Client: The site on this target poses a problem of mixed charge. Acidic side chains lie close to basic ones, with small greasy patches and a tyrosine between them, so a binder has to place each charge opposite its partner and still fill the gaps. The target is a DUF4180 domain-containing protein from Spirochaetota bacterium, and the starting binder is a nanobody of 126 residues.
Target sequence: MQFEKRDSPVGTVAVVTMLTNRIEDTGDFLDVLASGASDALVLKVEHLNPAFFDLKTGIAGDMLQKVSTYGKRLLIVGDFDDVESEALRDFIRESNRTGRGVFSNSLETGIAALR
Starting nanobody sequence: QVQLQESGGGLVQAGGSLRLSCAASGGTSSIKIMAWFRQAPGKAREFAAGILWKGGSTDYEDSVKGRFTISRDNAKNTMYLQMNSLKPEDTAVYYCAADDFYRRSGGTGGTSDIYWGKGTQVTVSS

Predicted complex (target, then binder):
């Protein structure tokens, strides 16, 4: 896997530029999170198993809990404007409010929202 | 089940050094991350340093970066934390943690559990 390192208000950011394999579960996420070795990790939606965005799987919650546990930040870049699931919209809104796990349409806006 | 035993804590003057050890036993093959957390008096337990079990990549909280070094001895299933240039603010109970992720056969998803040691006290005096 490959990262591009950047600076941000919350410290060093590891932007994933290539993954050999899609992140399928919490175990794969932990491998990427730790390999980035930065204060924040940036992923794109296509890096994640679509099951991440089905809240009944519990994967999204697990990932954000791990981010919090390890004192990190997470940004997921993708199109979140027309999310149909009310539960997922509420989940994203709450996560964005805290700034620890941010879902944003834009890399630059997303990085600026990390807290 | 994974069992963790910390050692090496104690009292040290500011500027001094300590080395903590955490011996892991039991079913260690599914561990993803080994880590040190610390809990200062009246505060929440917080991440200090971590190491990927297989890849060996290390990561540190900003407050300890450059002063603490995490390492692993695979032959002994033991993790270490070398703590240099200690400050009174480093006073805490230090917990060894193992983040264990067990994948279900033939599917996506799995079970993630964190196992904790009992902790070892580190006290840094002025």
């Amino acid at each position: 896997m490959q990262f591009e390192k950047r600076d941000s208000p919350v410290g060093t950011v590891a932007v994933v530029t290539m993954l050999t394999n899609r992140i399928e579960d919490t175990g794969d996420f932990l491998d990427v999170l730790a390999s980035g070795a930065s204060d924040a990790l940036v992923l794109k939606v296509e890096h994640l198993n679509p099951a991440f965005f089905d809240l009944k799987t519990g994967i999204a919650g697990d990932m954000l809990q791990k981010v919090s546990t390890y004192g990190k930040r997470l940004l997921i870049v993708g199109d979140f404007d027309d999310v149909e699931s009310e539960a997922l919209r509420d989940f994203i809104r709450e996560s964005n409010r805290t700034g620890r796990g941010v879902f944003s349409n834009s890399l630059e806006t997303g990085i600026a929202a990390l807290r | 089940q994974v069992q963790l035993q910390e050692s090496g804590g104690g009292l040290v003057q500011a500027g001094g050094s300590l080395r903590l050890s955490c011996a892991a036993s039991g079913g260690t093959s599914s561990i993803k991350i080994m880590a040190w957390f610390r809990q200062a008096p009246g505060k929440a337990r917080e991440f200090a340093a971590g190491i990927l079990w297989k890849g060996g990549s290390t990561d540190y909280e900003d407050s300890v970066k450059g002063r603490f070094t995490i390492s692993r001895d695979n032959a002994k299933n033991t993790m270490y934390l070398q703590m240099n240039s200690l400050k009174p603010e480093d006073t805490a109970v230090y917990y060894c943690a193992a983040d264990d992720f067990y994948r279900r056969s033939g599917g996506t998803g799995g079970t993630s559990d964190i196992y904790w040691g009992k902790g070892t006290q580190v006290t840094v005096s002025s």
Which parts of the two chains meet, and what do your answers rest on?

Consultant: Structures and outcomes alike are computed, not measured: a structure prediction model scores the interface of each variant, and changes in that score stand in for changes in binding. Numbers run sequentially along each chain.

On the target, helix residues T26, G27, D28, L30, D31, A34 and S35 form one side of the site, and K66, T69 and Y70 the other. Loop residues D25, A37, S38, D39 and K72 complete it. In the starting model, the binder's K32 and R103 face target acids, while its D59 and D99 face target lysines. Its I33, F37, F47, L52 and F101 supply most of the nonpolar contact.

Each candidate carries one new mutation on the running best, which is replaced only when a candidate is predicted to beat it. The starting nanobody is the first running best.

Client: Begin with CDR2. Any predicted binding penalty from D59P?

Consultant: Yes, a large one, so the starting nanobody stays the running best. The binder's D59 rests against the target's A37 and forms a salt bridge with its K72. With P59, the model finds no placement it trusts, so there are no new contacts to read. A likely reason is that proline has no charge to offer K72.

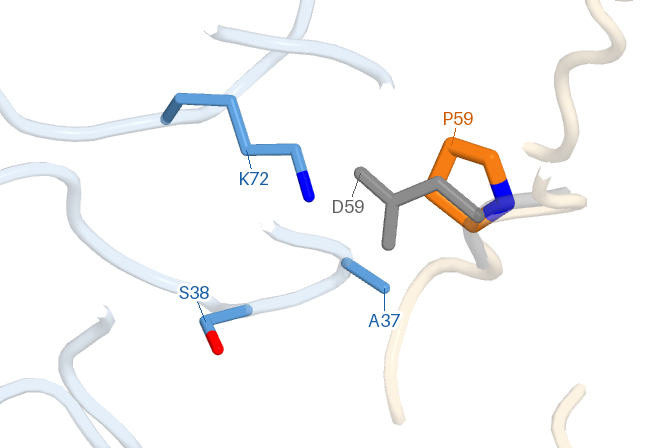
Close-up of D59P, with the old side chain in gray, the new one in orange and target residues A37, S38 and K72 in blue. The close-ups each come from a single predicted structure, whose polar contacts are dashed; the description keeps to bonds found in a majority of the models.

Client: Turn to CDR3. Where does the R103F candidate land relative to the running best?

Consultant: Below it, by the model's prediction, and the running best is unchanged. The binder's R103 forms salt bridges with D25 and D28 on the target. F103 keeps only a marginal contact with D25. Phenylalanine is large but uncharged, so it probably cannot repay the loss of two ionic partners.

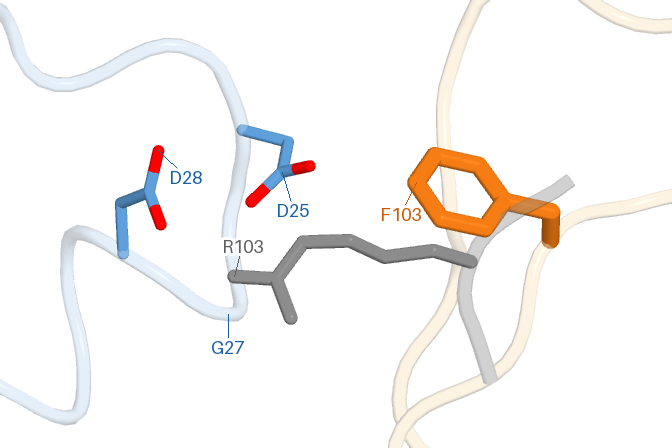
Close-up of R103F in the binder, with target residues D25, G27 and D28.

Client: Also in CDR3, is complex formation with the target favoured or disfavoured by D99Y?

Consultant: Strongly disfavoured, according to the prediction, so the mutation is not carried forward. The binder's D99 has a salt bridge with the target's K66, and it both hydrogen-bonds to and lies against Y70. Y99 gets no reliable placement from the model. Tyrosine can still hydrogen-bond, but it lacks the negative charge that pairs with K66, which may be what matters here.

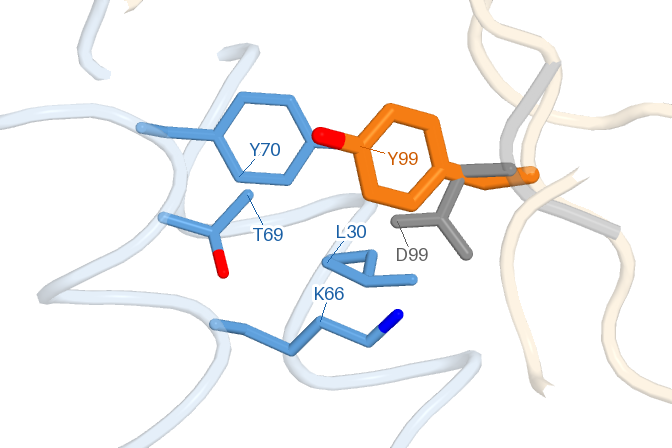
Close-up of D99Y, the variant laid onto the earlier design's pose, with target residues L30, K66, T69 and Y70.

Client: Is binding lost with F101L, in the same loop?

Consultant: Yes, predicted binding declines, and the running best stands. The binder's F101 covers D25, T26 and G27 on the target, whereas L101 reaches only G27. The salt bridge between the binder's R103 and the target's D25 disappears too. Leucine is smaller than phenylalanine and not aromatic, so it plausibly covers too little of this surface.

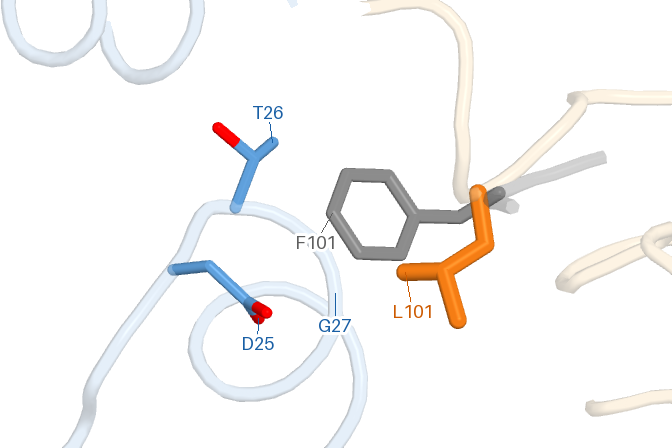
Close-up of F101L in the binder, with target residues D25, T26 and G27.

Client: Back to position 103. Does R103D raise binding?

Consultant: It doesn't; the model expects it to lower binding, and the running best is kept. Both salt bridges, to the target's D25 and D28, are gone, and D103 holds no stable contact with the target. The inference is simple: a negative side chain facing two negative ones should be repelled.

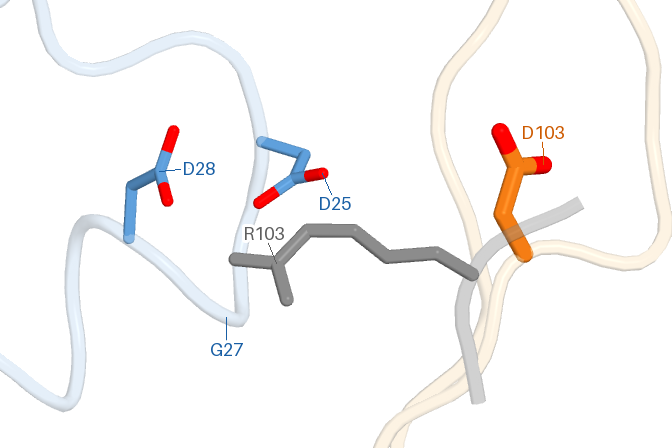
Close-up of R103D in the binder, with target residues D25, G27 and D28.

Client: Now CDR1. Characterise the binding outcome of K32G.

Consultant: Severely impaired binding, as predicted, so K32 remains in the running best. That lysine lies along the target's G27 and L30 and forms a salt bridge with D31. With G32, the model offers no pose it can stand behind. Glycine has no side chain, so it can supply neither the charge for D31 nor the cover for L30, a probable cause of the drop.

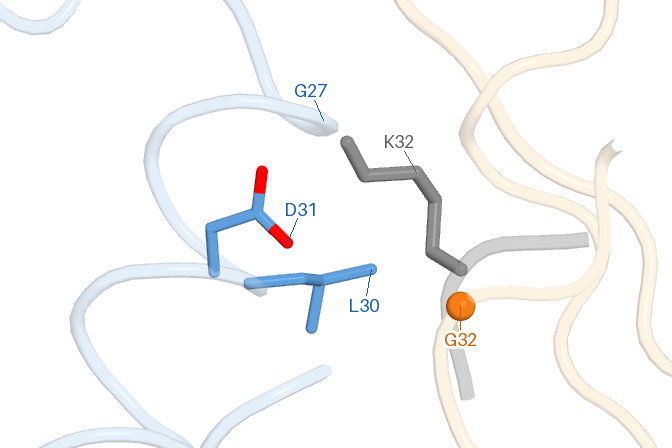
Close-up of K32G in the binder, with target residues G27, L30 and D31.

Client: Any predicted penalty from R103S, a small polar residue in CDR3?

Consultant: Yes, a plain one, and the mutation is set aside. S103 does make a hydrogen bond to the target's D25, and the binder's K32 gains contact with D31. Even so, the two salt bridges to D25 and D28 are lost. Serine is short and neutral, so one hydrogen bond probably does not replace the arginine's charge.

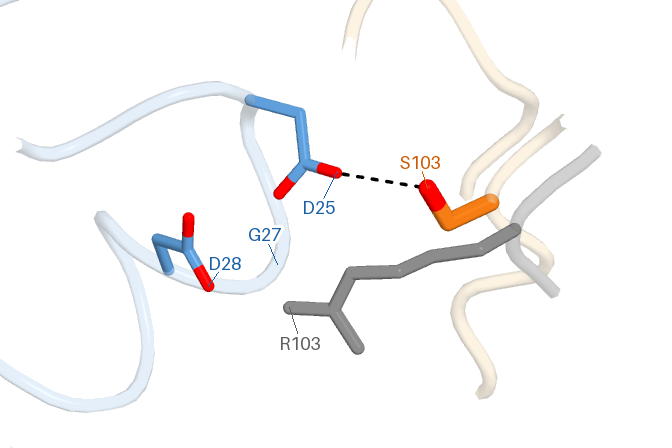
Close-up of R103S in the binder, with target residues D25, G27 and D28.

Client: In CDR2, where does the T58S candidate land relative to the running best?

Consultant: About on par in the prediction, so the running best is left as it is. T58 only grazes the target's A37, and S58 does the same. The two side chains are both small and carry a hydroxyl, differing by one methyl group, which fits the lack of any clear change.

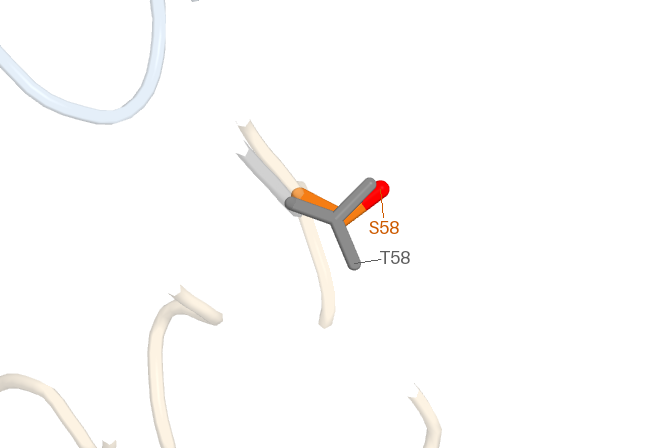
Close-up of T58S in the binder, with no target residue near enough to be drawn.

Client: One position earlier, is complex formation favoured or disfavoured by S57K?

Consultant: Favoured, the model predicts, and S57K becomes part of the new running best. S57 makes only slight contact with the target's A34 and S35. K57 lies properly against S35 and A37. Lysine is much longer than serine, so the gain may come from covering more of the target; no salt bridge appears at this position.

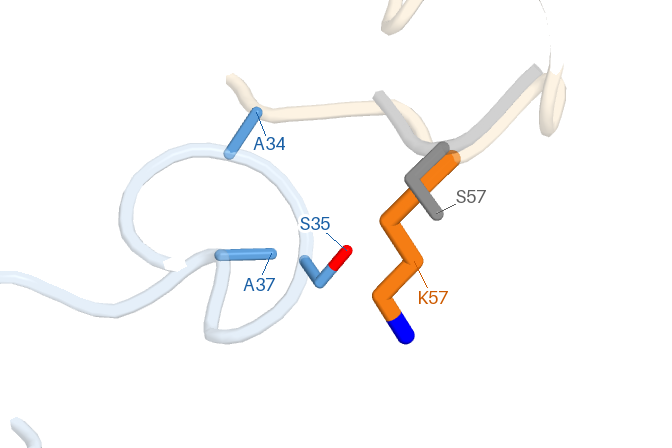
Close-up of S57K in the binder, with target residues A34, S35 and A37.

Client: With K57 in place, is binding lost with D113K in CDR3?

Consultant: No, it is predicted to be gained, and D113K joins S57K in the running best. The contacts give little explanation. Neither D113 nor K113 holds a stable contact with the target, and the one change seen is elsewhere, where the binder's K32 now rests against the target's L30. That shift accompanies the gain, but it cannot be shown to cause it.

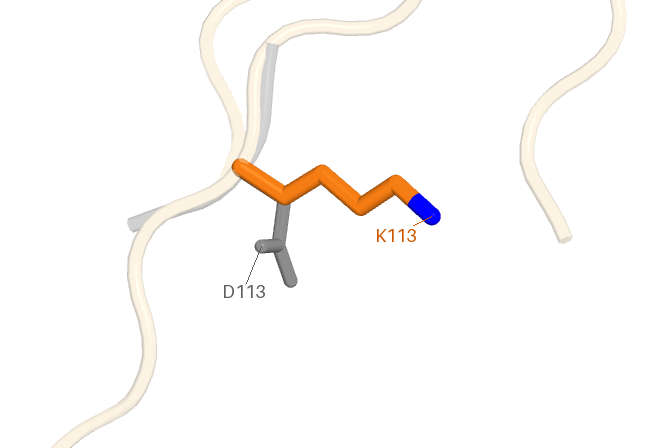
Close-up of D113K in the binder, with no target residue near enough to be drawn.

Client: Next door, does I114T raise binding?

Consultant: It doesn't; it is predicted to lower binding by a large margin, so I114 stays. Here too the contacts fall short of an explanation. Isoleucine and threonine both touch the target's K66 and T69 only lightly, and the binder's D99 even gains contact with K66. Threonine is the more polar of the two, but nothing in the model ties that to the size of the drop.

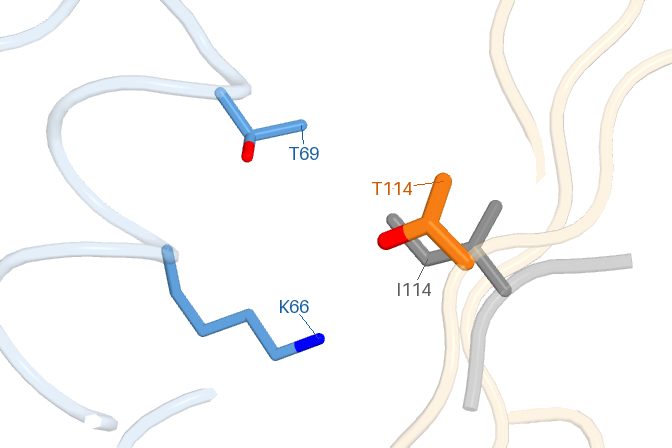
Close-up of I114T in the binder, with target residues K66 and T69.

Client: Return to CDR2 and characterise the binding outcome of L52I.

Consultant: Impaired binding, by prediction, and the running best keeps L52. The contacts point both ways. L52 lies against the target's A34, and I52 touches both A34 and S35. The binder's K57 also gains a hydrogen bond to the backbone of S35, while K32 loses its contact with L30. That loss may contribute, but the local contacts alone would not suggest a decline.

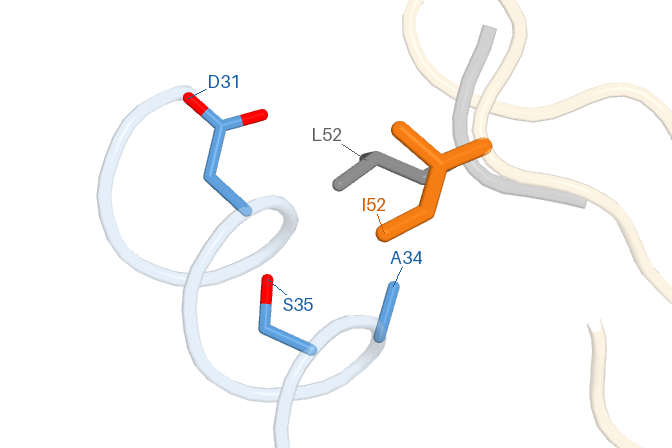
Close-up of L52I in the binder, with target residues D31, A34 and S35.

Client: Any predicted binding penalty from L52H at the same position?

Consultant: None; it's a bonus, and L52H enters the running best beside S57K and D113K. H52 keeps the contact with the target's A34 and adds both contact and a hydrogen bond with D31. The binder's K32 also comes to rest against D31. Histidine can hydrogen-bond to an acid, which the side chains of leucine and isoleucine cannot, and that is a reasonable explanation for the gain.

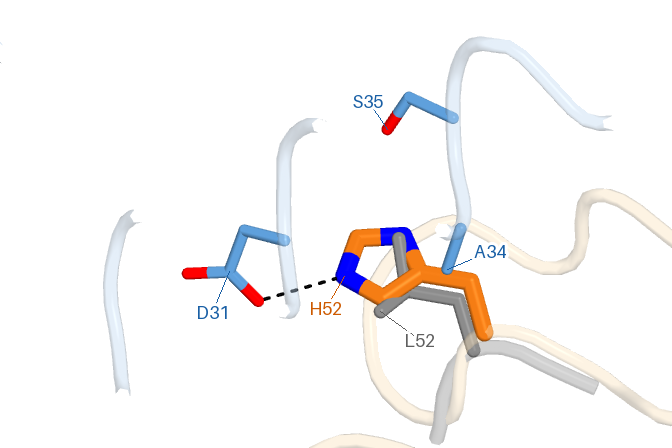
Close-up of L52H in the binder, with target residues D31, A34 and S35.

Client: The surroundings have changed, so D99Y deserves a second look. Where does it land relative to this running best?

Consultant: Far below it, in the model's estimate, so D99 is retained. In this background D99 still forms its salt bridge with the target's K66, along with its hydrogen bond to Y70, and it lies against both residues. Y99 again gets no dependable placement. The likely reason is also the same: tyrosine brings no negative charge to K66.

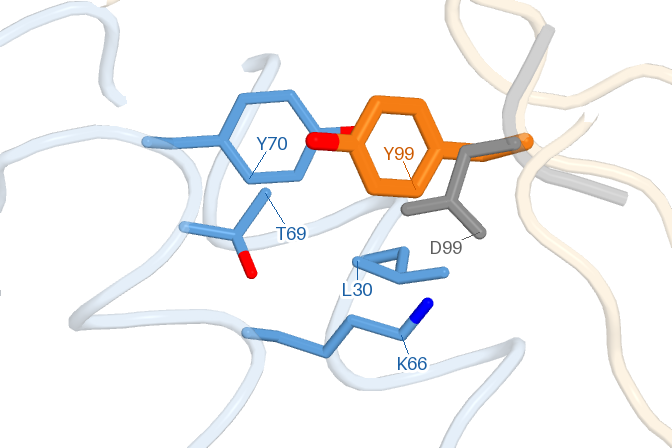
Close-up of D99Y in the later background, the variant laid onto the earlier design's pose, with target residues L30, K66, T69 and Y70.

Client: And is complex formation favoured or disfavoured by R103K?

Consultant: Neither, to any clear degree; predicted binding is about the same, and the running best keeps R103. K103 forms salt bridges with the same two target residues, D25 and D28. Since both side chains are long and positively charged, the match is what one would expect if charge is the main need here.

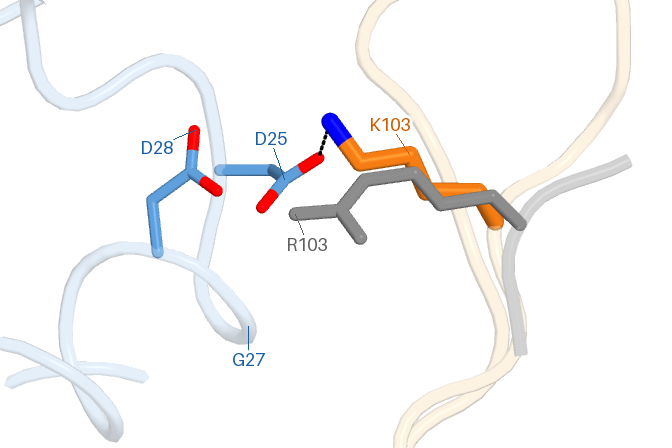
Close-up of R103K in the binder, with target residues D25, G27 and D28.

Client: So which design stands as the overall best, and how does it compare with the start?

Consultant: It is the starting nanobody with S57K+D113K+L52H, and its predicted binding is far better than the start's. The model is confident in this interface, though whether the design binds in reality is unknown.
Final nanobody sequence: QVQLQESGGGLVQAGGSLRLSCAASGGTSSIKIMAWFRQAPGKAREFAAGIHWKGGKTDYEDSVKGRFTISRDNAKNTMYLQMNSLKPEDTAVYYCAADDFYRRSGGTGGTSKIYWGKGTQVTVSS

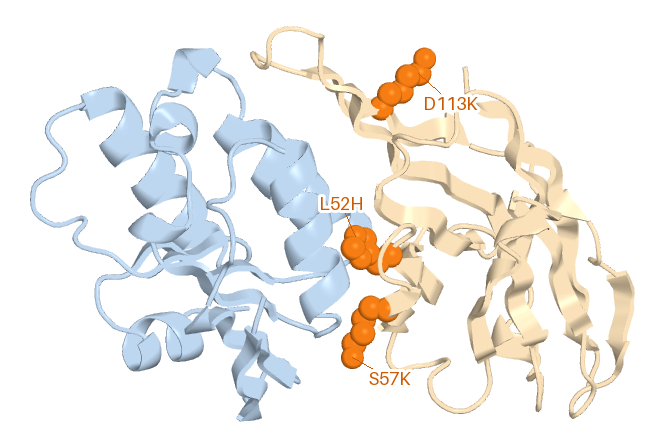
The whole final complex, with the target in pale blue, the binder in pale orange and the side chains that differ from the start as orange spheres.

Client: What, then, does this target want from a binder?

Consultant: Above all, the predictions favor charges set opposite their partners. Position 103 should be long and positive to meet the target's D25 and D28: arginine and lysine score alike, while phenylalanine, serine and aspartate all fall behind. Position 32 should keep its lysine for D31 and L30, since glycine fares very badly. Positions 99 and 59 should keep their aspartates, which pair with K66 and K72. Tyrosine fails at 99 in two backgrounds, and proline fails at 59.

Between those charges, the predictions favor a broad aromatic at 101 over leucine, to cover D25, T26 and G27. At 52, they favor a side chain that touches A34 and can also hydrogen-bond to D31, as histidine does. At 57, a long lysine that covers S35 and A37 is preferred to serine.

Two lessons are less certain. Lysine at 113 and isoleucine at 114 are both preferred, but the contacts do not show why. Position 58 tolerates either serine or threonine.

What to avoid is an acid facing D25 and D28, the loss of a charge that already has a partner, and a small side chain where a large one covers the surface. A new contact is not enough by itself: R103S and L52I each gain one and are still predicted to bind less well.